Shaping an antibody Fv around a proline loop

A proline sat in a loop between two strands of the target, a cytoplasmic protein from the PVC group of bacteria. It offered a binder a nonpolar ring to lean on and a backbone carbonyl to accept a hydrogen bond.

The target, possibly one domain of the full protein: MSEENTLENIKIDGSNLWKEENFTDLQVGSIRKMTPIKLDGTEDEMRTATYSATTNIMTPNGALPISGEIEATNLEEAVENFSDAINAAVKKLQEDMIKMQQEQANKIVTPEELRGGKNDIII

The starting antibody Fv: VH: EVQLQQSGAELVKPGSSVKISCKTSGDSFILQAINWVKQSHGKSLEWIGNISLVLNLTRYNQKFKGKATLTVDKSSSTAYIQLNSLTSEDSAVYYCARPPNTMNPDLLRAFAYWGQGTTLTVSS VL: DIVMTQSPASLSASVGDTVTITCRASEFISDDLTWYQQKQGGSPQLLVYAADNLADAVPSRFSGSGSGTQFSLKINRLQPEDFGTYYCQHDDSSTIAFGGGTKLEIK

The two are predicted to dock like this:
Amino acid sequence: MSEENTLENIKIDGSNLWKEENFTDLQVGSIRKMTPIKLDGTEDEMRTATYSATTNIMTPNGALPISGEIEATNLEEAVENFSDAINAAVKKLQEDMIKMQQEQANKIVTPEELRGGKNDIII
Amino acid sequence: EVQLQQSGAELVKPGSSVKISCKTSGDSFILQAINWVKQSHGKSLEWIGNISLVLNLTRYNQKFKGKATLTVDKSSSTAYIQLNSLTSEDSAVYYCARPPNTMNPDLLRAFAYWGQGTTLTVSS
Amino acid sequence: DIVMTQSPASLSASVGDTVTITCRASEFISDDLTWYQQKQGGSPQLLVYAADNLADAVPSRFSGSGSGTQFSLKINRLQPEDFGTYYCQHDDSSTIAFGGGTKLEIK
């Protein structure tokens, strides 16, 4: 479990190498292509390349990086499907926020508040 | 070219409400937060709050809670500030402002775009 | 809340002069400081972000410096179009604070 106790135990896995390429318009976002690679530098045809989208969305408290997988087999398709990937990632974030709000609402009300009692309790 | 176009000057009576608009054009509105700033006597700048379209969340300066309400209309790319229970102290120029779309995180804290301002005069 | 204090409140200078305007934060803010210029009758315009980065199309005679709590905006070889009011700004993630402004007038 804790096999990284020393620097000598930190080993890169040569059977699981990927070539990372980043493509950006410097404004809306970037696309990351991950190509599986053999140790000799050639593509590993037994594994599939992937594309992911990244952008910043503005929250009231600042920028929030958002990422999502793009359904694509080449860069042209990745550019075409970029917005679909970002929209899906934003939708999931909104769903997660709703779940968090529901969990907080379920836990904010104390037994005294449910019974109509009045106590100055800060939660 | 990004532009923020605000509604025109308002002259209103004490106790009333006013709604100022800020229409954005030139880039993707949905990725941005619109900020509102009050300028009294042409010198002091005070941040009122902002609204994030994507998350449908607002953040207000505590001083303006209850005074200001921020909304957006996605279909018209327009942000609004409503000011309630107006007094002469609310007389000021009101600006909308926002950062640019950029992958440079340092620039996302800076207001690269400002509306032209809306003068509000509260007078009996 | 973090308070931003600008000095001087006003400054008279001639075309060709070099001037320095300062902004002090009430707490450590690292380099998260922005400068704006507001010409008479206009909206604020971005000059400097992250303490020392010039915004697009801003002349190189402008420069920002500082970190922590002390920040400066320097304007070399003042031009007629540089007269106006300058504001600093900080975003502390709960509120955005502006300095009180520095009015730069023709002597």

Every structure and outcome here came from computational prediction, and binding was never measured. Residues were numbered sequentially along each chain, without an antibody numbering scheme.

At the start, CDR-H2 surrounded that proline, target Pro60, with VH Asn50, Ser52, Leu57 and Arg59. The backbone of target Met58 formed hydrogen bonds with the VH Leu31 backbone and the VH Ser52 side chain, while VH Val54 and Leu55 covered target Ile57. CDR-H3 reached target Leu26, Gly29, Asn56 and Met58, and VL Ser93 met target Asn61. Each trial was made on the best design so far, called the template, and compared with it.

Trial 1, VH L55D, ranked far lower. The leucine had rested against target Ile57 and Thr59, whereas the aspartate variant could not be placed reliably. A short, charged side chain was probably a poor match for this largely nonpolar patch, since burying a carboxylate strips it of water.

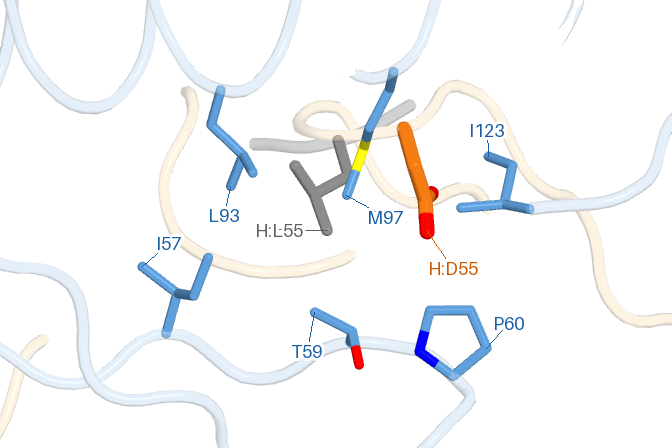
VH L55D near target Ile57, Thr59 and Pro60, with the old side chain gray, the new one orange and target residues blue. Throughout, dashed lines are the polar contacts of just the one model drawn; the description keeps to bonds found in a majority of the models.

In trial 2, VH P99K left the ranking about level. Proline had only grazed target Met58, and the longer lysine lay against it. VH Leu55 also reached target Met97, and the VH Thr102 backbone bonded to target Asn56. The added contacts brought no clear benefit, so the template stayed.

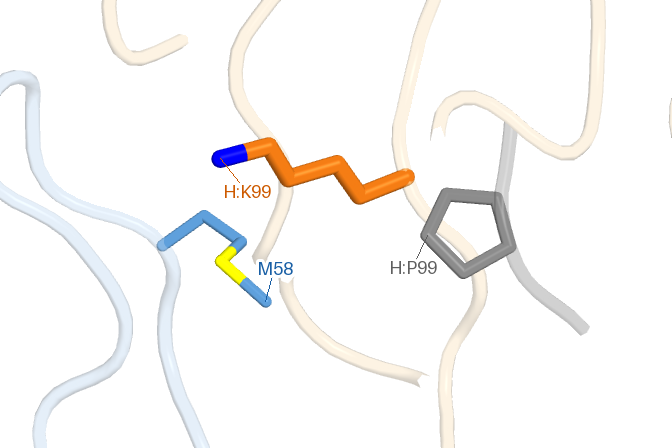
VH P99K beside target Met58.

Trial 3 made VH T58V, with no appreciable predicted effect. Threonine and valine are similar in shape, and both merely brushed target Pro60, so the hydroxyl apparently mattered little. The mutation was not kept.

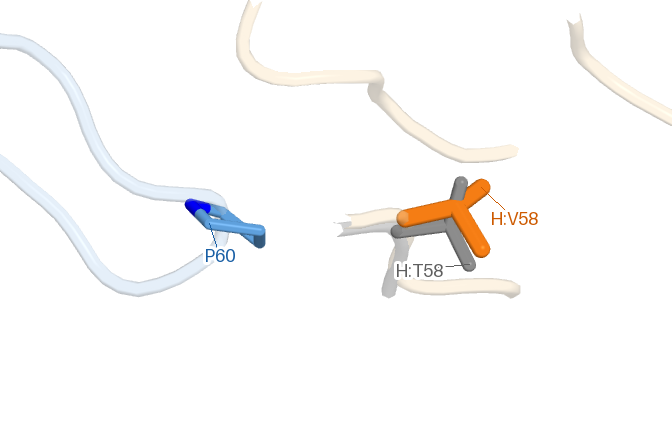
VH T58V beside target Pro60.

VH N50S, in trial 4, ranked about the same as the template. Asparagine had touched target Pro60 and bonded to its backbone, while the shorter serine made no lasting contact. The binder shifted, losing the bonds from VH Leu31 and Ser52 to target Met58, but VH Gln32 now bonded to the backbone of target Asn56 and Met58. One way of holding the strand may have replaced another. The template was unchanged.

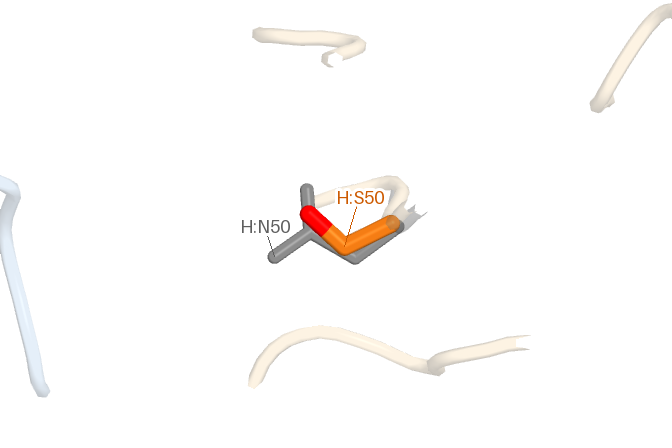
VH N50S, with the old binder laid onto the new pose and no target residue near enough to draw.

In trial 5, VH T102S was predicted to improve binding. Threonine had only skimmed target Leu26, Gln27 and Asn56. With serine, the backbone at this CDR-H3 position formed hydrogen bonds to the backbone of target Gln27 and to target Asn56. Threonine branches at its beta carbon, which crowds the main chain, so removing its methyl group plausibly let the loop settle closer. This design became the template.

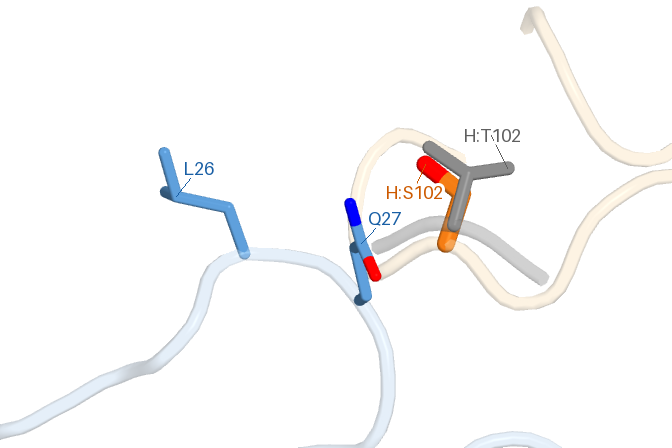
VH T102S beside target Leu26 and Gln27.

Trial 6 combined VH L55F with VH P99A and ranked higher. In the template, VH Leu55 had leaned on target Thr59, and the larger phenylalanine spread across target Ile57, Thr59, Leu64 and Leu93. VH Ala99 gave up the proline's faint touch on target Met58, and VH Met103 gained contact with target Thr54. Either broader nonpolar coverage or a more flexible base for CDR-H3 could have helped. Both mutations were carried forward.

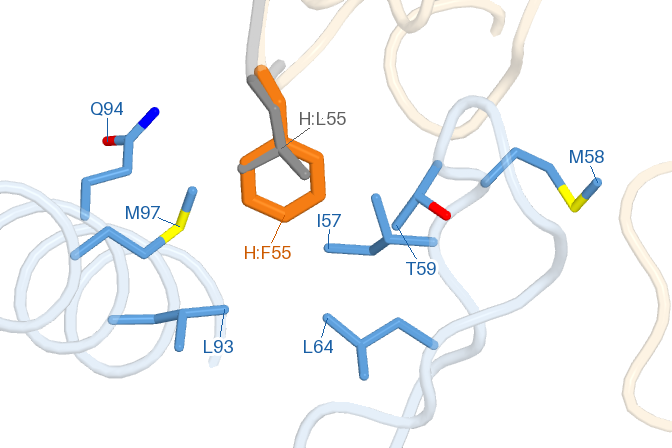
VH L55F among target Ile57, Thr59, Leu64 and Leu93.

Trial 7, with VH L53V, N101D and F111W, was superior by the score. VH positions 53 and 111 had no stable contact with the target before or after, and VH Asp101 lay against target Gln27 just as asparagine had. VH Met103 lost its contact with target Thr54. The contacts did not explain the gain, and no single mutation could be credited. All three entered the template.

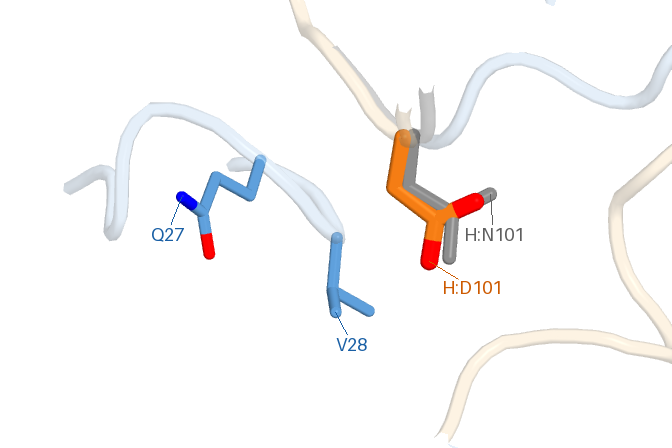
VH N101D beside target Gln27 and Val28.

Trial 8 brought together VH F55Y, VH L57F and VL S93A, and was predicted to impair binding severely. VH Phe55 had covered target Ile57, Thr59 and Leu64, VH Leu57 had met target Pro60, and VL Ser93 had met target Asn61. No dependable arrangement emerged for the variant. A hydroxyl in a nonpolar patch or a bulky ring beside the proline might have been responsible, but the causes could not be separated. The template stood.

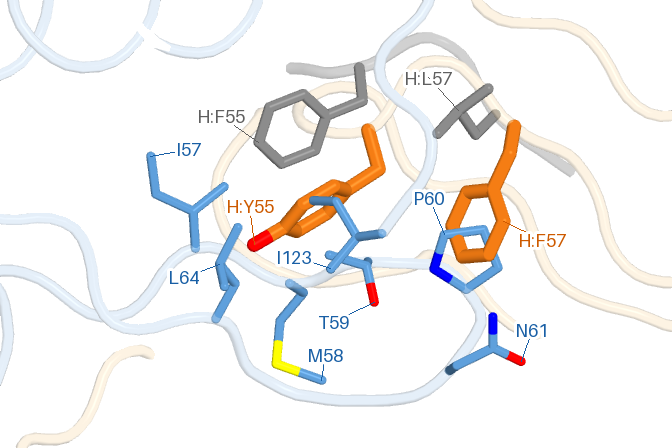
VH F55Y and L57F, with the variant laid onto the earlier design's pose, near target Ile57, Thr59, Pro60 and Leu64.

With VH S52R, F55L and L57Q, trial 9 ranked far lower and was discarded. Arginine touched target Pro60 but lacked the serine's bond to the target Met58 backbone. Leucine kept target Ile57 and Thr59 without reaching Leu64, and glutamine left target Pro60 for a glancing contact with Ile123. The binder moved, and despite new bonds elsewhere, VH Leu31 and Asn50 lost theirs to target Met58 and Pro60. Arginine may have been too large for the serine's place.

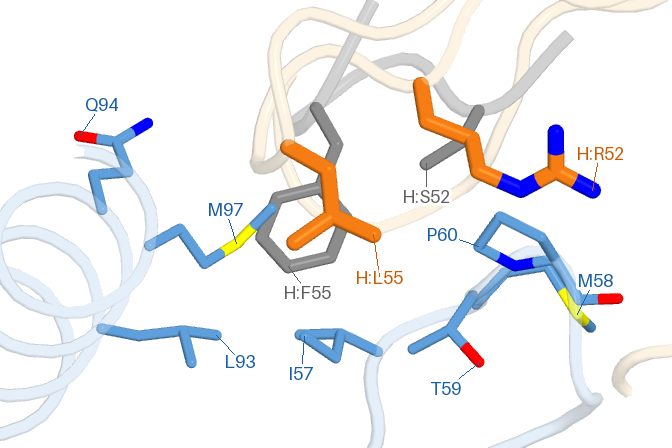
VH F55L and S52R near target Ile57, Met58, Thr59 and Pro60.

Trial 10 made VH F55L alone, and the ranking hardly moved. Leucine again held target Ile57 and Thr59 and gave up Leu64. VH Leu31 lost target Ile57, while the VH Val54 backbone gained a bond to target Gln94. The aromatic ring thus seemed dispensable in this background, which pointed to the other mutations in trial 9 and cautioned against crediting phenylalanine alone in trial 6. The template kept VH Phe55.

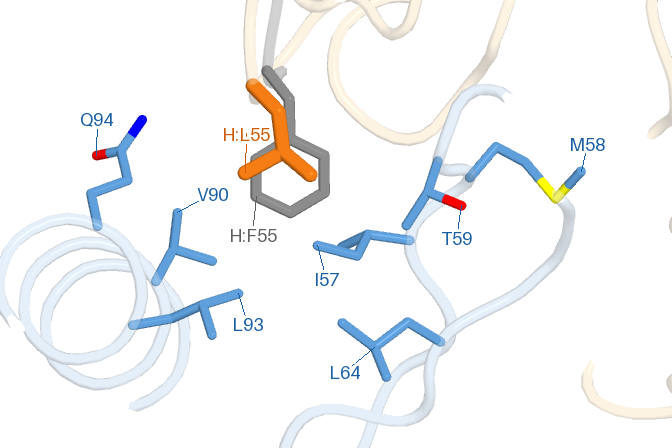
VH F55L among target Ile57, Thr59 and Leu64.

The pair VH L31I and S52A, in trial 11, was inferior by the score. Isoleucine preserved the leucine's contact with target Ile57 and its main-chain bond to target Met58. Alanine still sat against target Thr59 and Pro60 but had no hydroxyl to bond with the Met58 backbone. Nearby packing also changed, with VH Val54, Phe55 and Leu108 losing target Ile57, Leu64 and Met58, respectively. The missing hydroxyl was a likely cause, though it was not isolated. Neither mutation was kept.

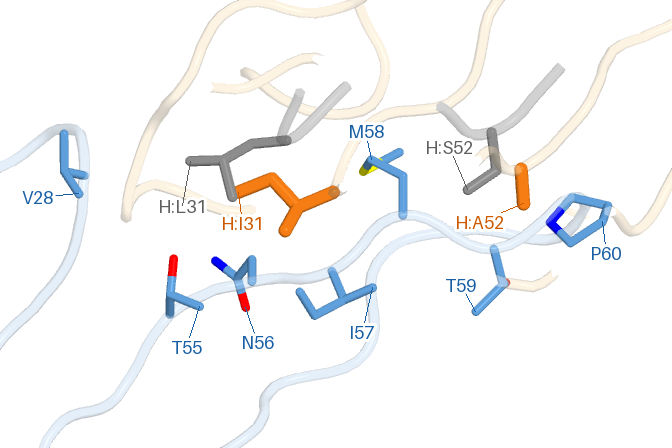
VH L31I and S52A along target Ile57, Met58, Thr59 and Pro60.

Trial 12 introduced VH L31I, V54A and L57T and ranked lower. Isoleucine again reproduced the leucine's contacts. Alanine scarcely reached target Ile57, where valine had fitted closely, while threonine kept target Pro60 and added Ile123. The bond from VH Ser102 to target Asn56 disappeared. Thinner nonpolar packing may have been the cost, although VH L31I, shared with trial 11, could have contributed to both declines. The template was retained.

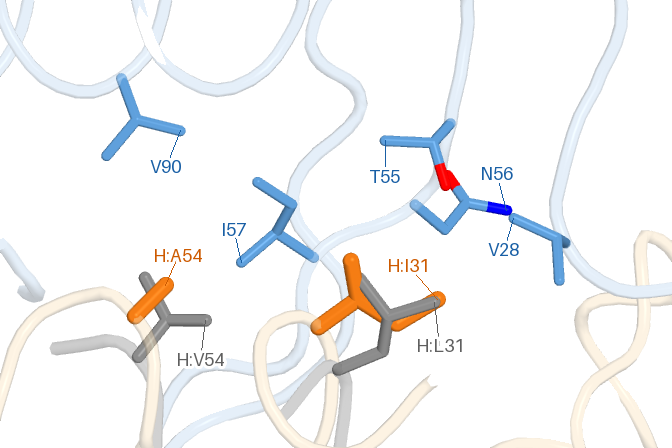
VH L31I and V54A near target Asn56, Ile57 and Val90.

In trial 13, VH S52M, VH R59K and VL S93N were together predicted to impair binding greatly. Methionine lay against target Met58, Thr59 and Pro60 without the serine's hydrogen bond. Lysine exchanged the arginine's packing against target Pro60 and Asn61 for a bond to the Pro60 backbone, and VL Asn93 touched target Gly62 as well as Asn61. VH Asn50 lost its hold on target Pro60, suggesting that added bulk had disturbed the fit around the loop. The mutations were dropped.

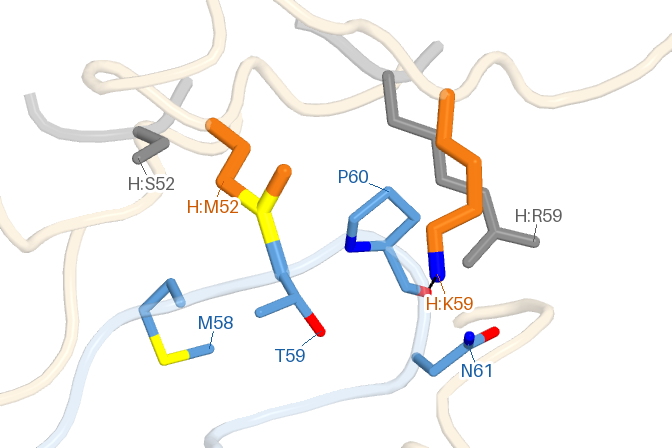
VH S52M and R59K beside target Met58, Thr59, Pro60 and Asn61.

VH S52I by itself, in trial 14, ranked far lower and was set aside. Isoleucine touched target Met58, Thr59 and Pro60, but its side chain could not bond to the Met58 backbone. VH Asn50 again came away from target Pro60, and VH Phe55 from target Leu64. This single mutation showed how sensitive VH position 52 was. Because the serine's bond had vanished without penalty in the shifted pose of trial 4, crowding probably mattered alongside the lost bond.

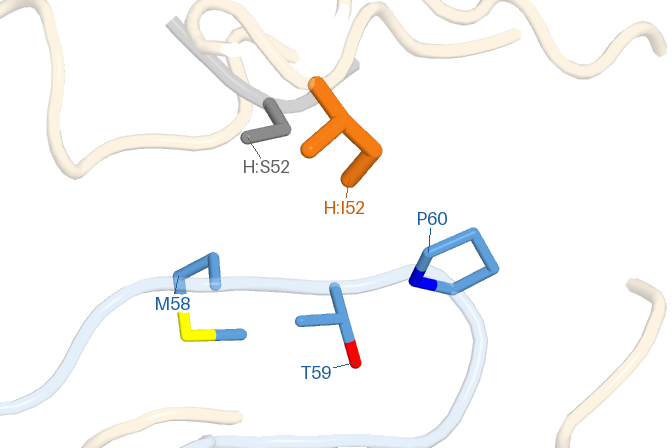
VH S52I beside target Met58, Thr59 and Pro60.

Trial 15, carrying VH Q32V, S52P and S102G, was far inferior by the score. Valine, like glutamine, only brushed target Met58. Proline stayed against target Thr59 and Pro60 but offered no bond to Met58, and glycine kept the bond to target Asn56 while losing that to Gln27. The binder changed position, and VH Asn50 parted from target Pro60. Proline restricts a backbone and glycine loosens it, so either loop could have been disturbed. The template remained in place.

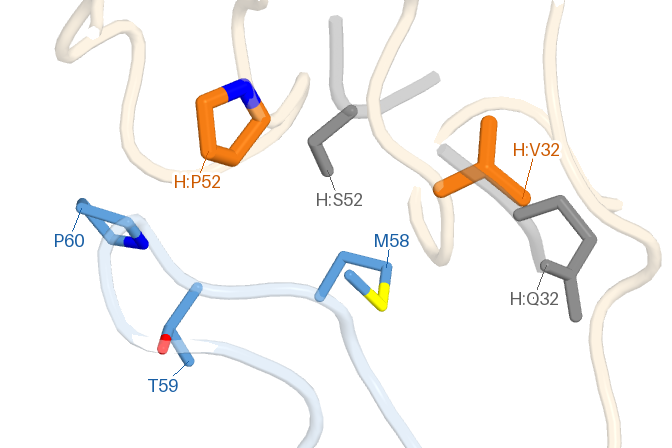
VH S52P and Q32V near target Met58, Thr59 and Pro60.

Trial 16 made VH L31Q, S52E and N56I, and ranked far below the template. VH Leu31 and Ser52 had both bonded to the target Met58 backbone, whereas VH Asn56 had made no persistent contact. The variant gave no trustworthy pose from which to read new contacts. A large, charged residue at VH position 52 was a reasonable suspect, but the other mutations may have shared the blame. None was kept.

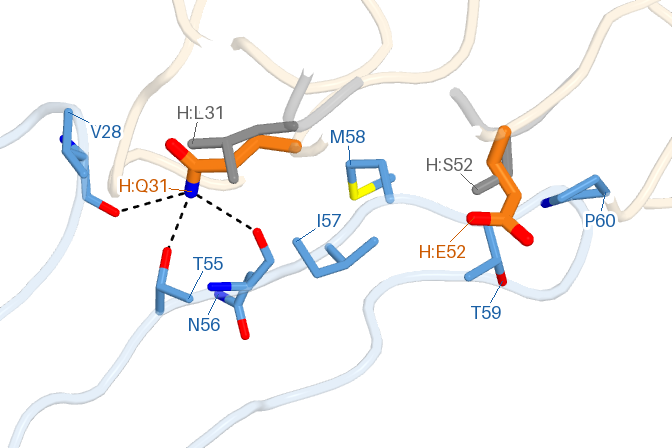
VH L31Q and S52E near target Ile57, Met58, Thr59 and Pro60.

The best design overall came from trial 7 and carried VH L53V, L55F, P99A, N101D, T102S and F111W, with VL unchanged. It ranked far higher than the start, and its interface was predicted with moderate confidence.

The final sequences: VH: EVQLQQSGAELVKPGSSVKISCKTSGDSFILQAINWVKQSHGKSLEWIGNISVVFNLTRYNQKFKGKATLTVDKSSSTAYIQLNSLTSEDSAVYYCARAPDSMNPDLLRAWAYWGQGTTLTVSS VL: DIVMTQSPASLSASVGDTVTITCRASEFISDDLTWYQQKQGGSPQLLVYAADNLADAVPSRFSGSGSGTQFSLKINRLQPEDFGTYYCQHDDSSTIAFGGGTKLEIK

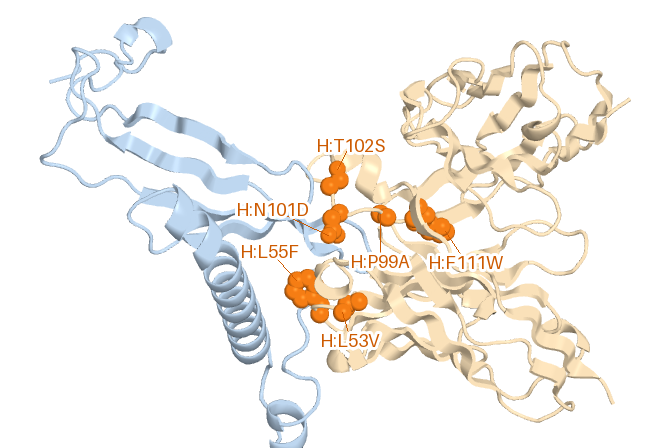
The whole final complex, with the target pale blue, the binder pale orange and side chains that differ from the start as orange spheres.

The predictions favored a binder that held the backbone of target Met58 through VH Leu31 and Ser52 and enclosed target Pro60 with VH Asn50, Ser52, Leu57 and Arg59. VH position 52 appeared to need a small side chain able to hydrogen bond, since every variant that replaced serine ranked lower, whereas VH position 50 tolerated serine. Nonpolar side chains at VH positions 31, 54 and 55 suited the patch around target Ile57, with leucine and phenylalanine about equal at 55. In CDR-H3, serine was preferred to threonine at VH position 102, where the backbone bonded to target Gln27 and Asn56, while VH Met103 and Leu108 lay against target Leu26 and Met58, respectively. The clearest things to avoid, by these predictions, were bulk at VH position 52 and a negative charge at VH position 55.